Fitting a nanobody to the Preu2 carrier domain

A protein surface that mixes oily side chains with charges and amides poses an awkward problem: a binder has to cover the hydrophobic parts without stranding polar groups away from water. The site on the carrier domain of Preu2, a reducing polyketide synthase from Preussia isomera, presented just such a mixture across its helices and loops.

Target sequence: SSSHDIIRNGLVERLSVLLQVDVKQIDEDISLLDMGIDSLVASEIGSWARKELRVQIPHSMIFGGASVANIVDFAVAHL

Starting nanobody: QVQLVESGGGLVQPGRSLRLSCAASGYTIRIIRMAWYRQAPGKQRELVASIYNGGRTNYADSVKGRFTISRDNGKNTVYLQMNSLKPEDTAVYYCNVKKDDYWGQGTQVTVSS

The two are predicted to dock like this:
């Protein structure tokens, strides 16, 4: 629960910077694809996850339509 | 806070077209989801079309094939091209960013002979 919250807030904050959107617009159930993620942003999210969480998020997960919630669940499960 | 400005409404004859615009004026922040809703007198506001920053679109069944939503990423502007207008399309059309949080003031579309 607190791990979920910490990771979610970090991911949302990182996405807001990378996509130049207000954090209030990021619903955790919206897919990263719908947010307009491209390969560069996906690489930055992957790098963030590796550096900050020591978790490797598959690019196939991101481009397969994963939401923030999906990525957070994955990250928590692989801590 | 997003400020939304709708334009392009008017009075037109059945079968004609209109193009509505909605801009997030004074804003440099990108908008993830933009949508058009409409409300006819005595009816509930209904979703007409939506578009995500990633390009995915959705349409109400009543407008599929006639209306097209699009966006201009360089201007934070979304458009609704309304072709083959019918009297039942008469409504105030509202621009919306993220359901229930941000709304424009609306633009009247009236389709009558």
């Amino acid at each position: 629960s607190s791990s979920h919250d910490i990771i979610r807030n970090g991911l949302v904050e990182r996405l807001s910077v990378l996509l130049q959107v207000d954090v209030k617009q990021i619903d955790e159930d919206i897919s990263l694809l719908d947010m307009g993620i491209d390969s560069l942003v996906a690489s930055e999210i992957g790098s963030w996850a590796r550096k900050e969480l020591r978790v490797q998020i598959p690019h196939s997960m991101i481009f397969g339509g994963a939401s923030v919630a999906n990525i957070v669940d994955f990250a928590v499960a692989h801590l | 806070q997003v400020q939304l400005v709708e334009s392009g409404g008017g009075l037109v004859q059945p079968g004609r077209s209109l193009r509505l615009s909605c801009a997030a004026s004074g804003y440099t922040i990108r908008i993830i989801r933009m949508a058009w809703y409409r409300q006819a007198p005595g009816k509930q506001r209904e979703l007409v079309a939506s578009i995500y920053n990633g390009g995915r679109t959705n349409y109400a069944d009543s407008v599929k094939g006639r209306f097209t939503i699009s966006r201009d990423n360089g201007k934070n502007t979304v458009y609704l091209q309304m072709n083959s207008l019918k009297p039942e399309d008469t409504a105030v059309y509202y621009c919306n960013v993220k359901k229930d949080d941000y709304w424009g003031q609306g633009t009247q579309v009236t389709v009558s002979s």

Nothing here was measured, and all structures and outcomes are computed predictions. Residues are numbered sequentially along each chain, not by an antibody scheme.

In the starting model, the binder's CDR1 loop used I29, R30 and I32 to meet target Q20, V21, D22, Q25 and M35. In CDR2, Y52, N53, G54 and R56 gathered around target D34. A script chose the replacements, and each mutant was built from and compared with the current lead, the best design up to that point.

1. The CDR1 replacement I29W improved predicted binding. Tryptophan lay against target V21 and D22, just as isoleucine had. Its broad ring may have covered them better, though the unchanged partners left the reason uncertain. This mutant became the current lead.

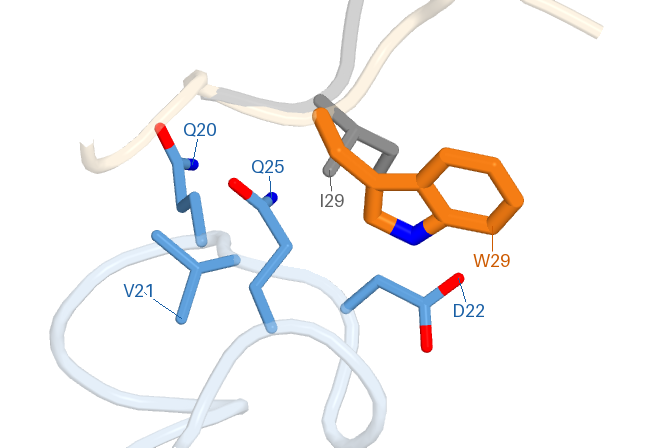
I29W beside target Q20, V21, D22 and Q25, with the old side chain gray, the new one orange and target residues blue. Only one of the repeated predictions is pictured each time, with dashes for its possible hydrogen bonds; a bond that most other predictions lack is treated as absent in the text.

2. W29G, together with K98I in CDR3, ranked higher. Glycine gave up the tryptophan's packing and only grazed target Q20, while isoleucine settled against target K24 and Q25, where lysine had hardly made contact. Binder Y27 gained a hydrogen bond to target Q25, and binder R30 now rested on target L19 and V21. A more flexible loop or the removal of a positive charge near target K24 could have helped. Both replacements were carried forward.

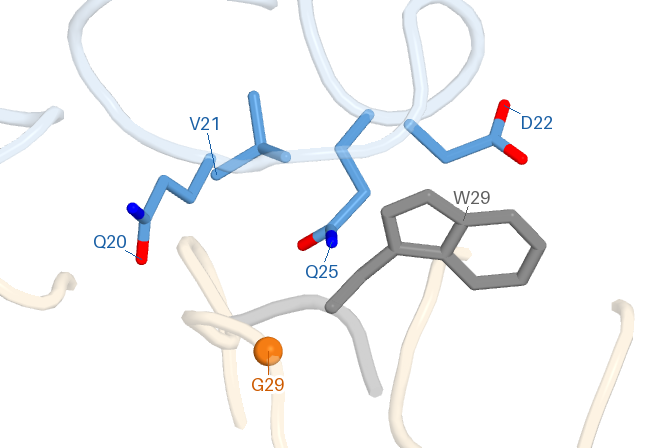
W29G with target Q20, V21, D22 and Q25.

3. With R30N in CDR1, predicted binding was essentially unchanged. Arginine had lain along target L19 and V21 and hydrogen-bonded to the backbone of M35 and G36. Asparagine bonded instead to the target backbone at L19 and Q20, and the main-chain bond to Q25 survived. One arrangement apparently made up for the other, and the current lead stayed.

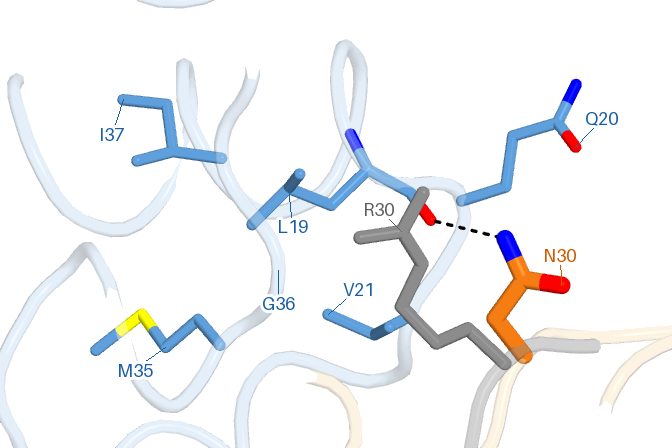
R30N among target L19, Q20, V21, M35 and G36.

4. A mutant combining R30I with G54K in CDR2 was expected to be a much weaker binder. Position 30 kept only its backbone bond to target Q25. Lysine touched target G36, but the main-chain hydrogen bonds from binder positions 53 and 54 to target D34 disappeared. Either replacement could have been responsible, and neither was kept.

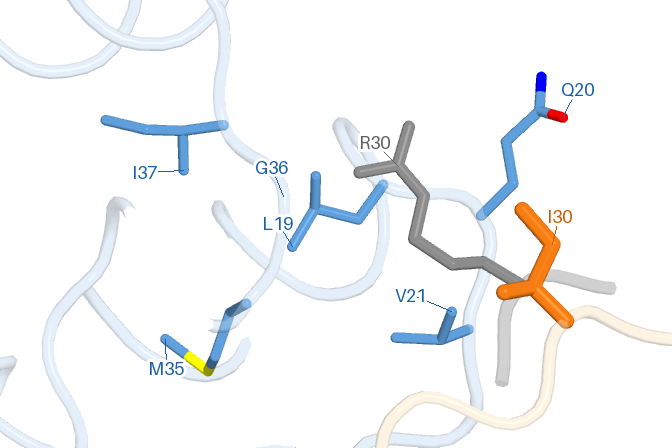
R30I near target L19, Q20, V21, M35 and G36.

5. I32L, in CDR1, ranked far lower. Leucine retained the contacts with target V21, Q25 and M35, but other parts of the interface loosened. Binder R30 lost its hold on target V21 and the M35 backbone, and binder N53 lost its backbone bond to target D34. Merely moving a side-chain branch may have changed how both loops sat.

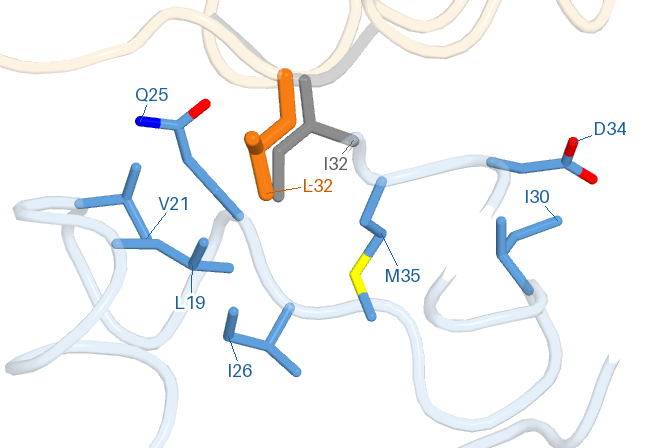
I32L surrounded by target V21, Q25, I26 and M35.

6. G54L on its own sharply reduced predicted binding. Like lysine before it, leucine met target G36 while binder positions 53 and 54 lost their backbone bonds to target D34. Glycine allows close approaches and backbone angles that other residues resist, and this turn probably depended on that freedom.

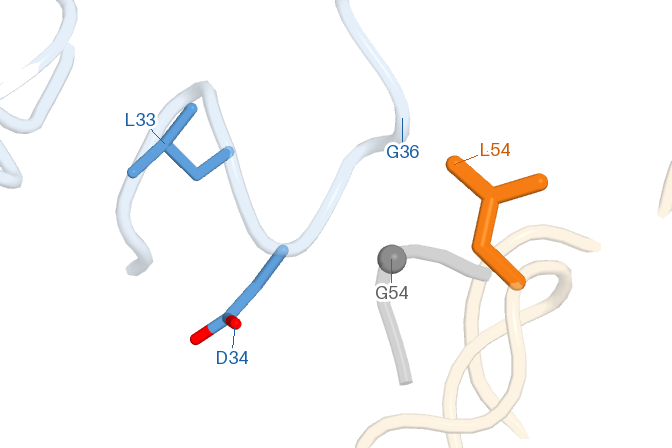
G54L next to target L33, D34 and G36.

7. The CDR1 mutant I31F ranked about level with the current lead and was not adopted. Either side chain only brushed target Q25. Nearby gains, including contact between binder I32 and target I26, may have offset the loss of binder R30's contacts with target L19, V21 and M35.

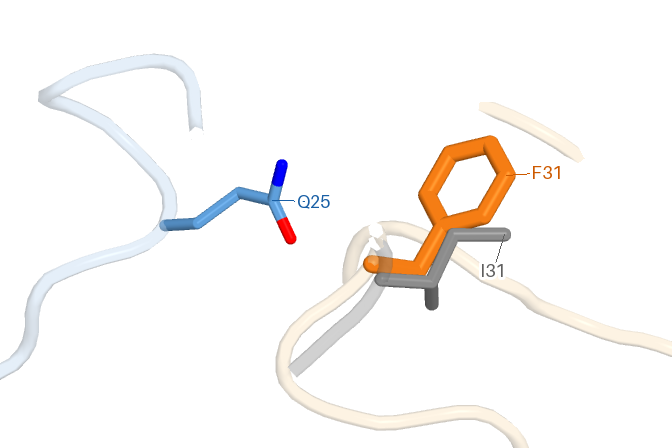
I31F alongside target Q25.

8. Predicted binding was reduced when R30K was paired with Y52F in CDR2. Lysine bonded through its backbone to target Q20 and Q25 but lacked arginine's packing and its reach to M35 and G36. Phenylalanine still covered target I30 and D34, although binder N53 lost its backbone bond to D34. The effect of removing the tyrosine hydroxyl could not be separated from that of the lysine.

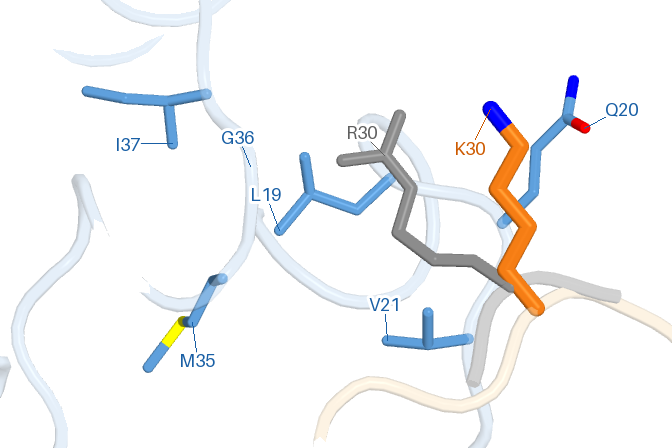
R30K with target L19, Q20, V21, M35 and G36.

9. I98V made no appreciable difference to predicted binding. The smaller valine still reached target K24 and Q25. Binder D101 gained contact with target K24 as binder K99 lost a hydrogen bond to that residue's backbone, suggesting an even trade within CDR3. The current lead was retained.

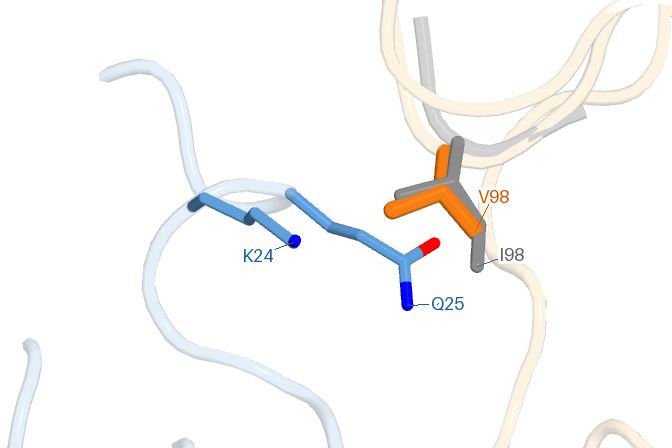
I98V beside target K24 and Q25.

10. The double mutant I31V and R56K ranked lower. Position 31 remained at the fringe of target Q25, while lysine at 56 touched target D34 without forming arginine's salt bridge. Arginine's flat, forked tip suits a carboxylate, so losing that pairing was a plausible cause, though R56K was never tested alone. Hydrogen bonds from binder Y27 and K99 also went missing.

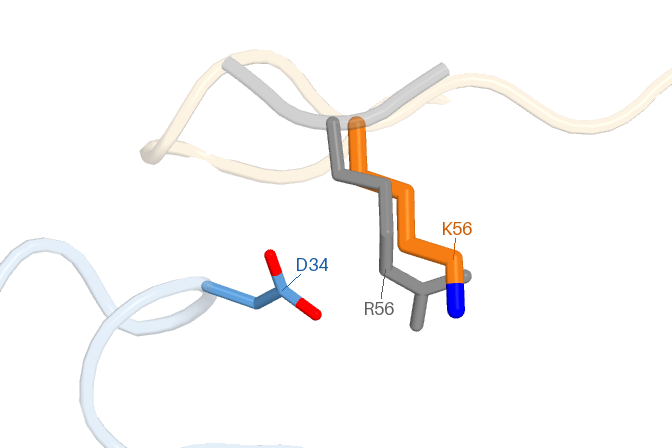
R56K and target D34.

11. I32W was expected to make a far weaker binder. The model could not place the complex reliably, so there were no new contacts to interpret. Isoleucine had nestled among target V21, Q25 and M35, a space probably too tight for an indole ring.

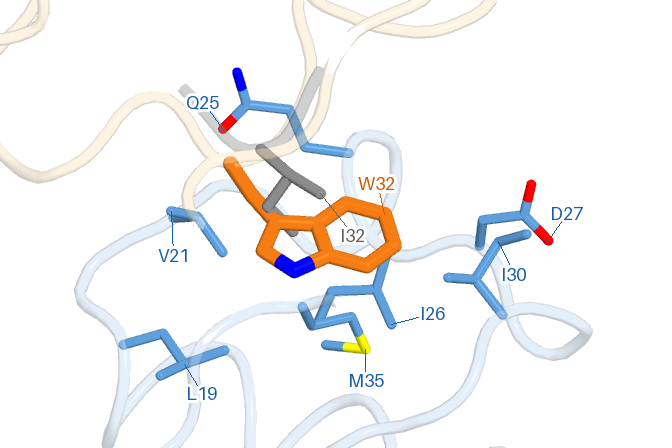
I32W with target L19, V21, Q25, I26 and M35.

12. Y52A greatly reduced predicted binding. Tyrosine had spanned target I30 and D34, whereas alanine reached only D34. Binder R33 picked up contact with target I30, apparently a poor substitute for the ring, and binder Y27, I98 and K99 lost contacts around target K24 and Q25.

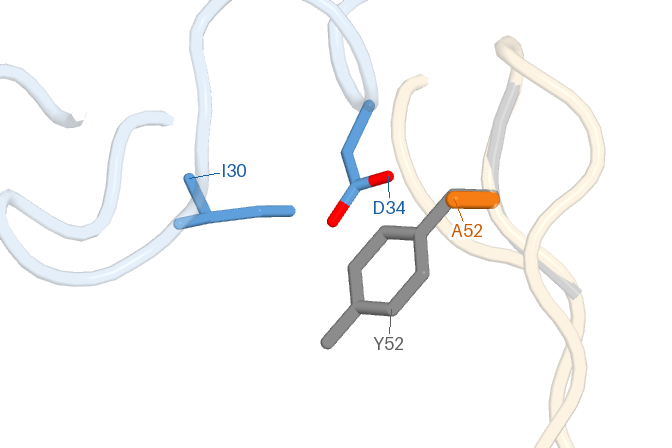
Y52A near target I30 and D34.

13. Together, Y52R and G54V ranked much lower. Arginine preserved contact with target I30 and D34, but valine leaned on D34 without glycine's backbone hydrogen bond. Binder Y27 and R30 lost contacts too. This fitted a need for glycine at 54, although losing the aromatic ring may also have mattered.

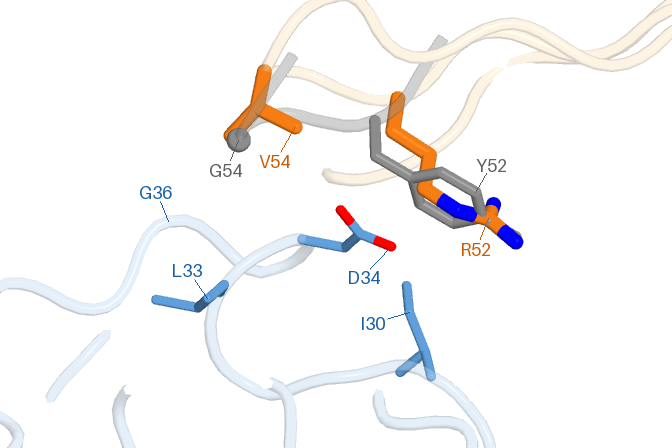
G54V and Y52R with target I30, L33, D34 and G36.

14. N53L in CDR2, combined with I98G, improved predicted binding. Leucine kept the backbone bond to target D34 and the contact with M35, though not with G36. Glycine at 98 made no consistent contact, and binder R30 lost its packing against target L19 and V21 and its bond to M35. These losses did not explain the gain. Leucine may have been a better hydrophobic partner for methionine, but neither replacement was isolated. Both entered the current lead.

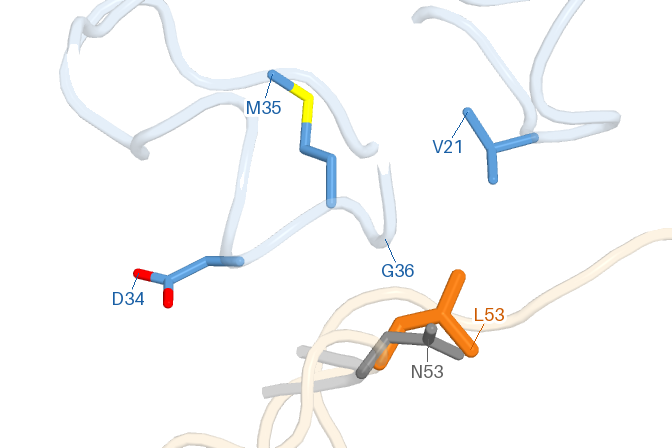
N53L among target V21, D34, M35 and G36.

15. With I31L and Y52S, the nanobody was expected to be a much weaker binder. Position 31 again scarcely met target Q25. Serine formed hydrogen bonds to target D34, and binder K99 gained a salt bridge to target D27, but position 52 no longer covered target I30. As with Y52A, the result suggested that this hydrophobic contact was hard to replace.

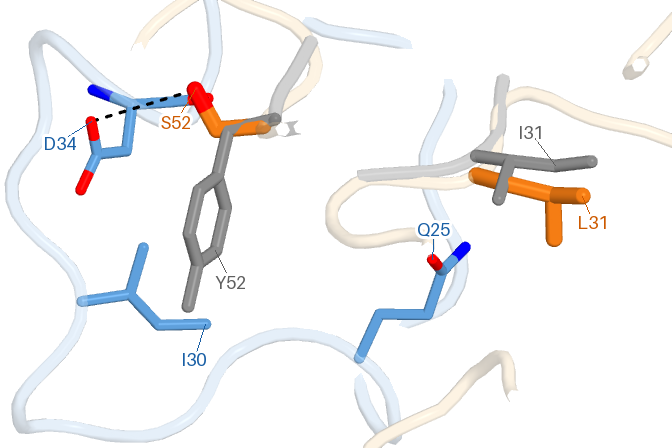
Y52S and I31L with target Q25, I30 and D34.

16. G54D ranked far below the current lead, and no trustworthy binding arrangement emerged. Where glycine had bonded to the backbone of target D34, aspartate would add both bulk and a like charge. Repulsion may have contributed, but the poor showing of mutants with lysine, leucine or valine here pointed to a problem with having a side chain at all.

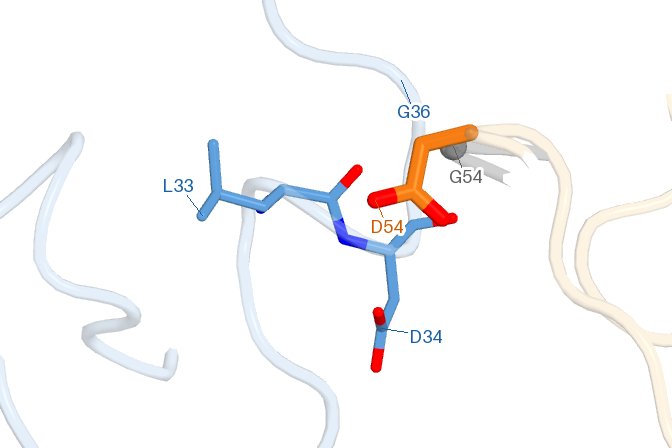
G54D beside target L33, D34 and G36.

The best design was mutant 14, which differed from the start by I29G, N53L and K98G. It ranked far higher than the starting nanobody, and its interface was predicted with confidence.

Final sequence: QVQLVESGGGLVQPGRSLRLSCAASGYTGRIIRMAWYRQAPGKQRELVASIYLGGRTNYADSVKGRFTISRDNGKNTVYLQMNSLKPEDTAVYYCNVGKDDYWGQGTQVTVSS

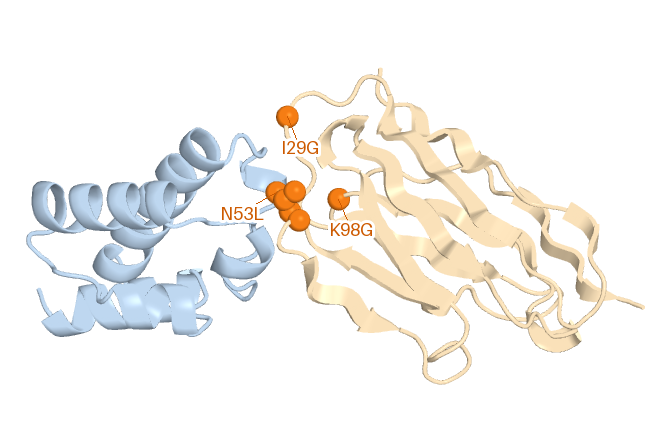
The final complex, with the target pale blue, the binder pale orange and side chains that differ from the start as orange spheres.

The predictions favored a binder that combined close backbone hydrogen bonding with well-fitted hydrophobic side chains. In CDR1, that meant isoleucine at 32 against target V21, Q25, I26 and M35, supported by hydrogen bonds from binder Y27 and R30. In CDR2, it meant tyrosine at 52 over target I30, glycine at 54 against the backbone of target D34, and probably arginine at 56 for the salt bridge to D34. Leucine at 53 appeared to suit target M35.

Binder positions 29, 31 and 98 were more forgiving, and position 30 accepted asparagine. The changes to avoid, by these predictions, were adding a side chain at 54, reshaping or enlarging the isoleucine at 32, and trading the ring at 52 for a small residue, even one that offered new hydrogen bonds.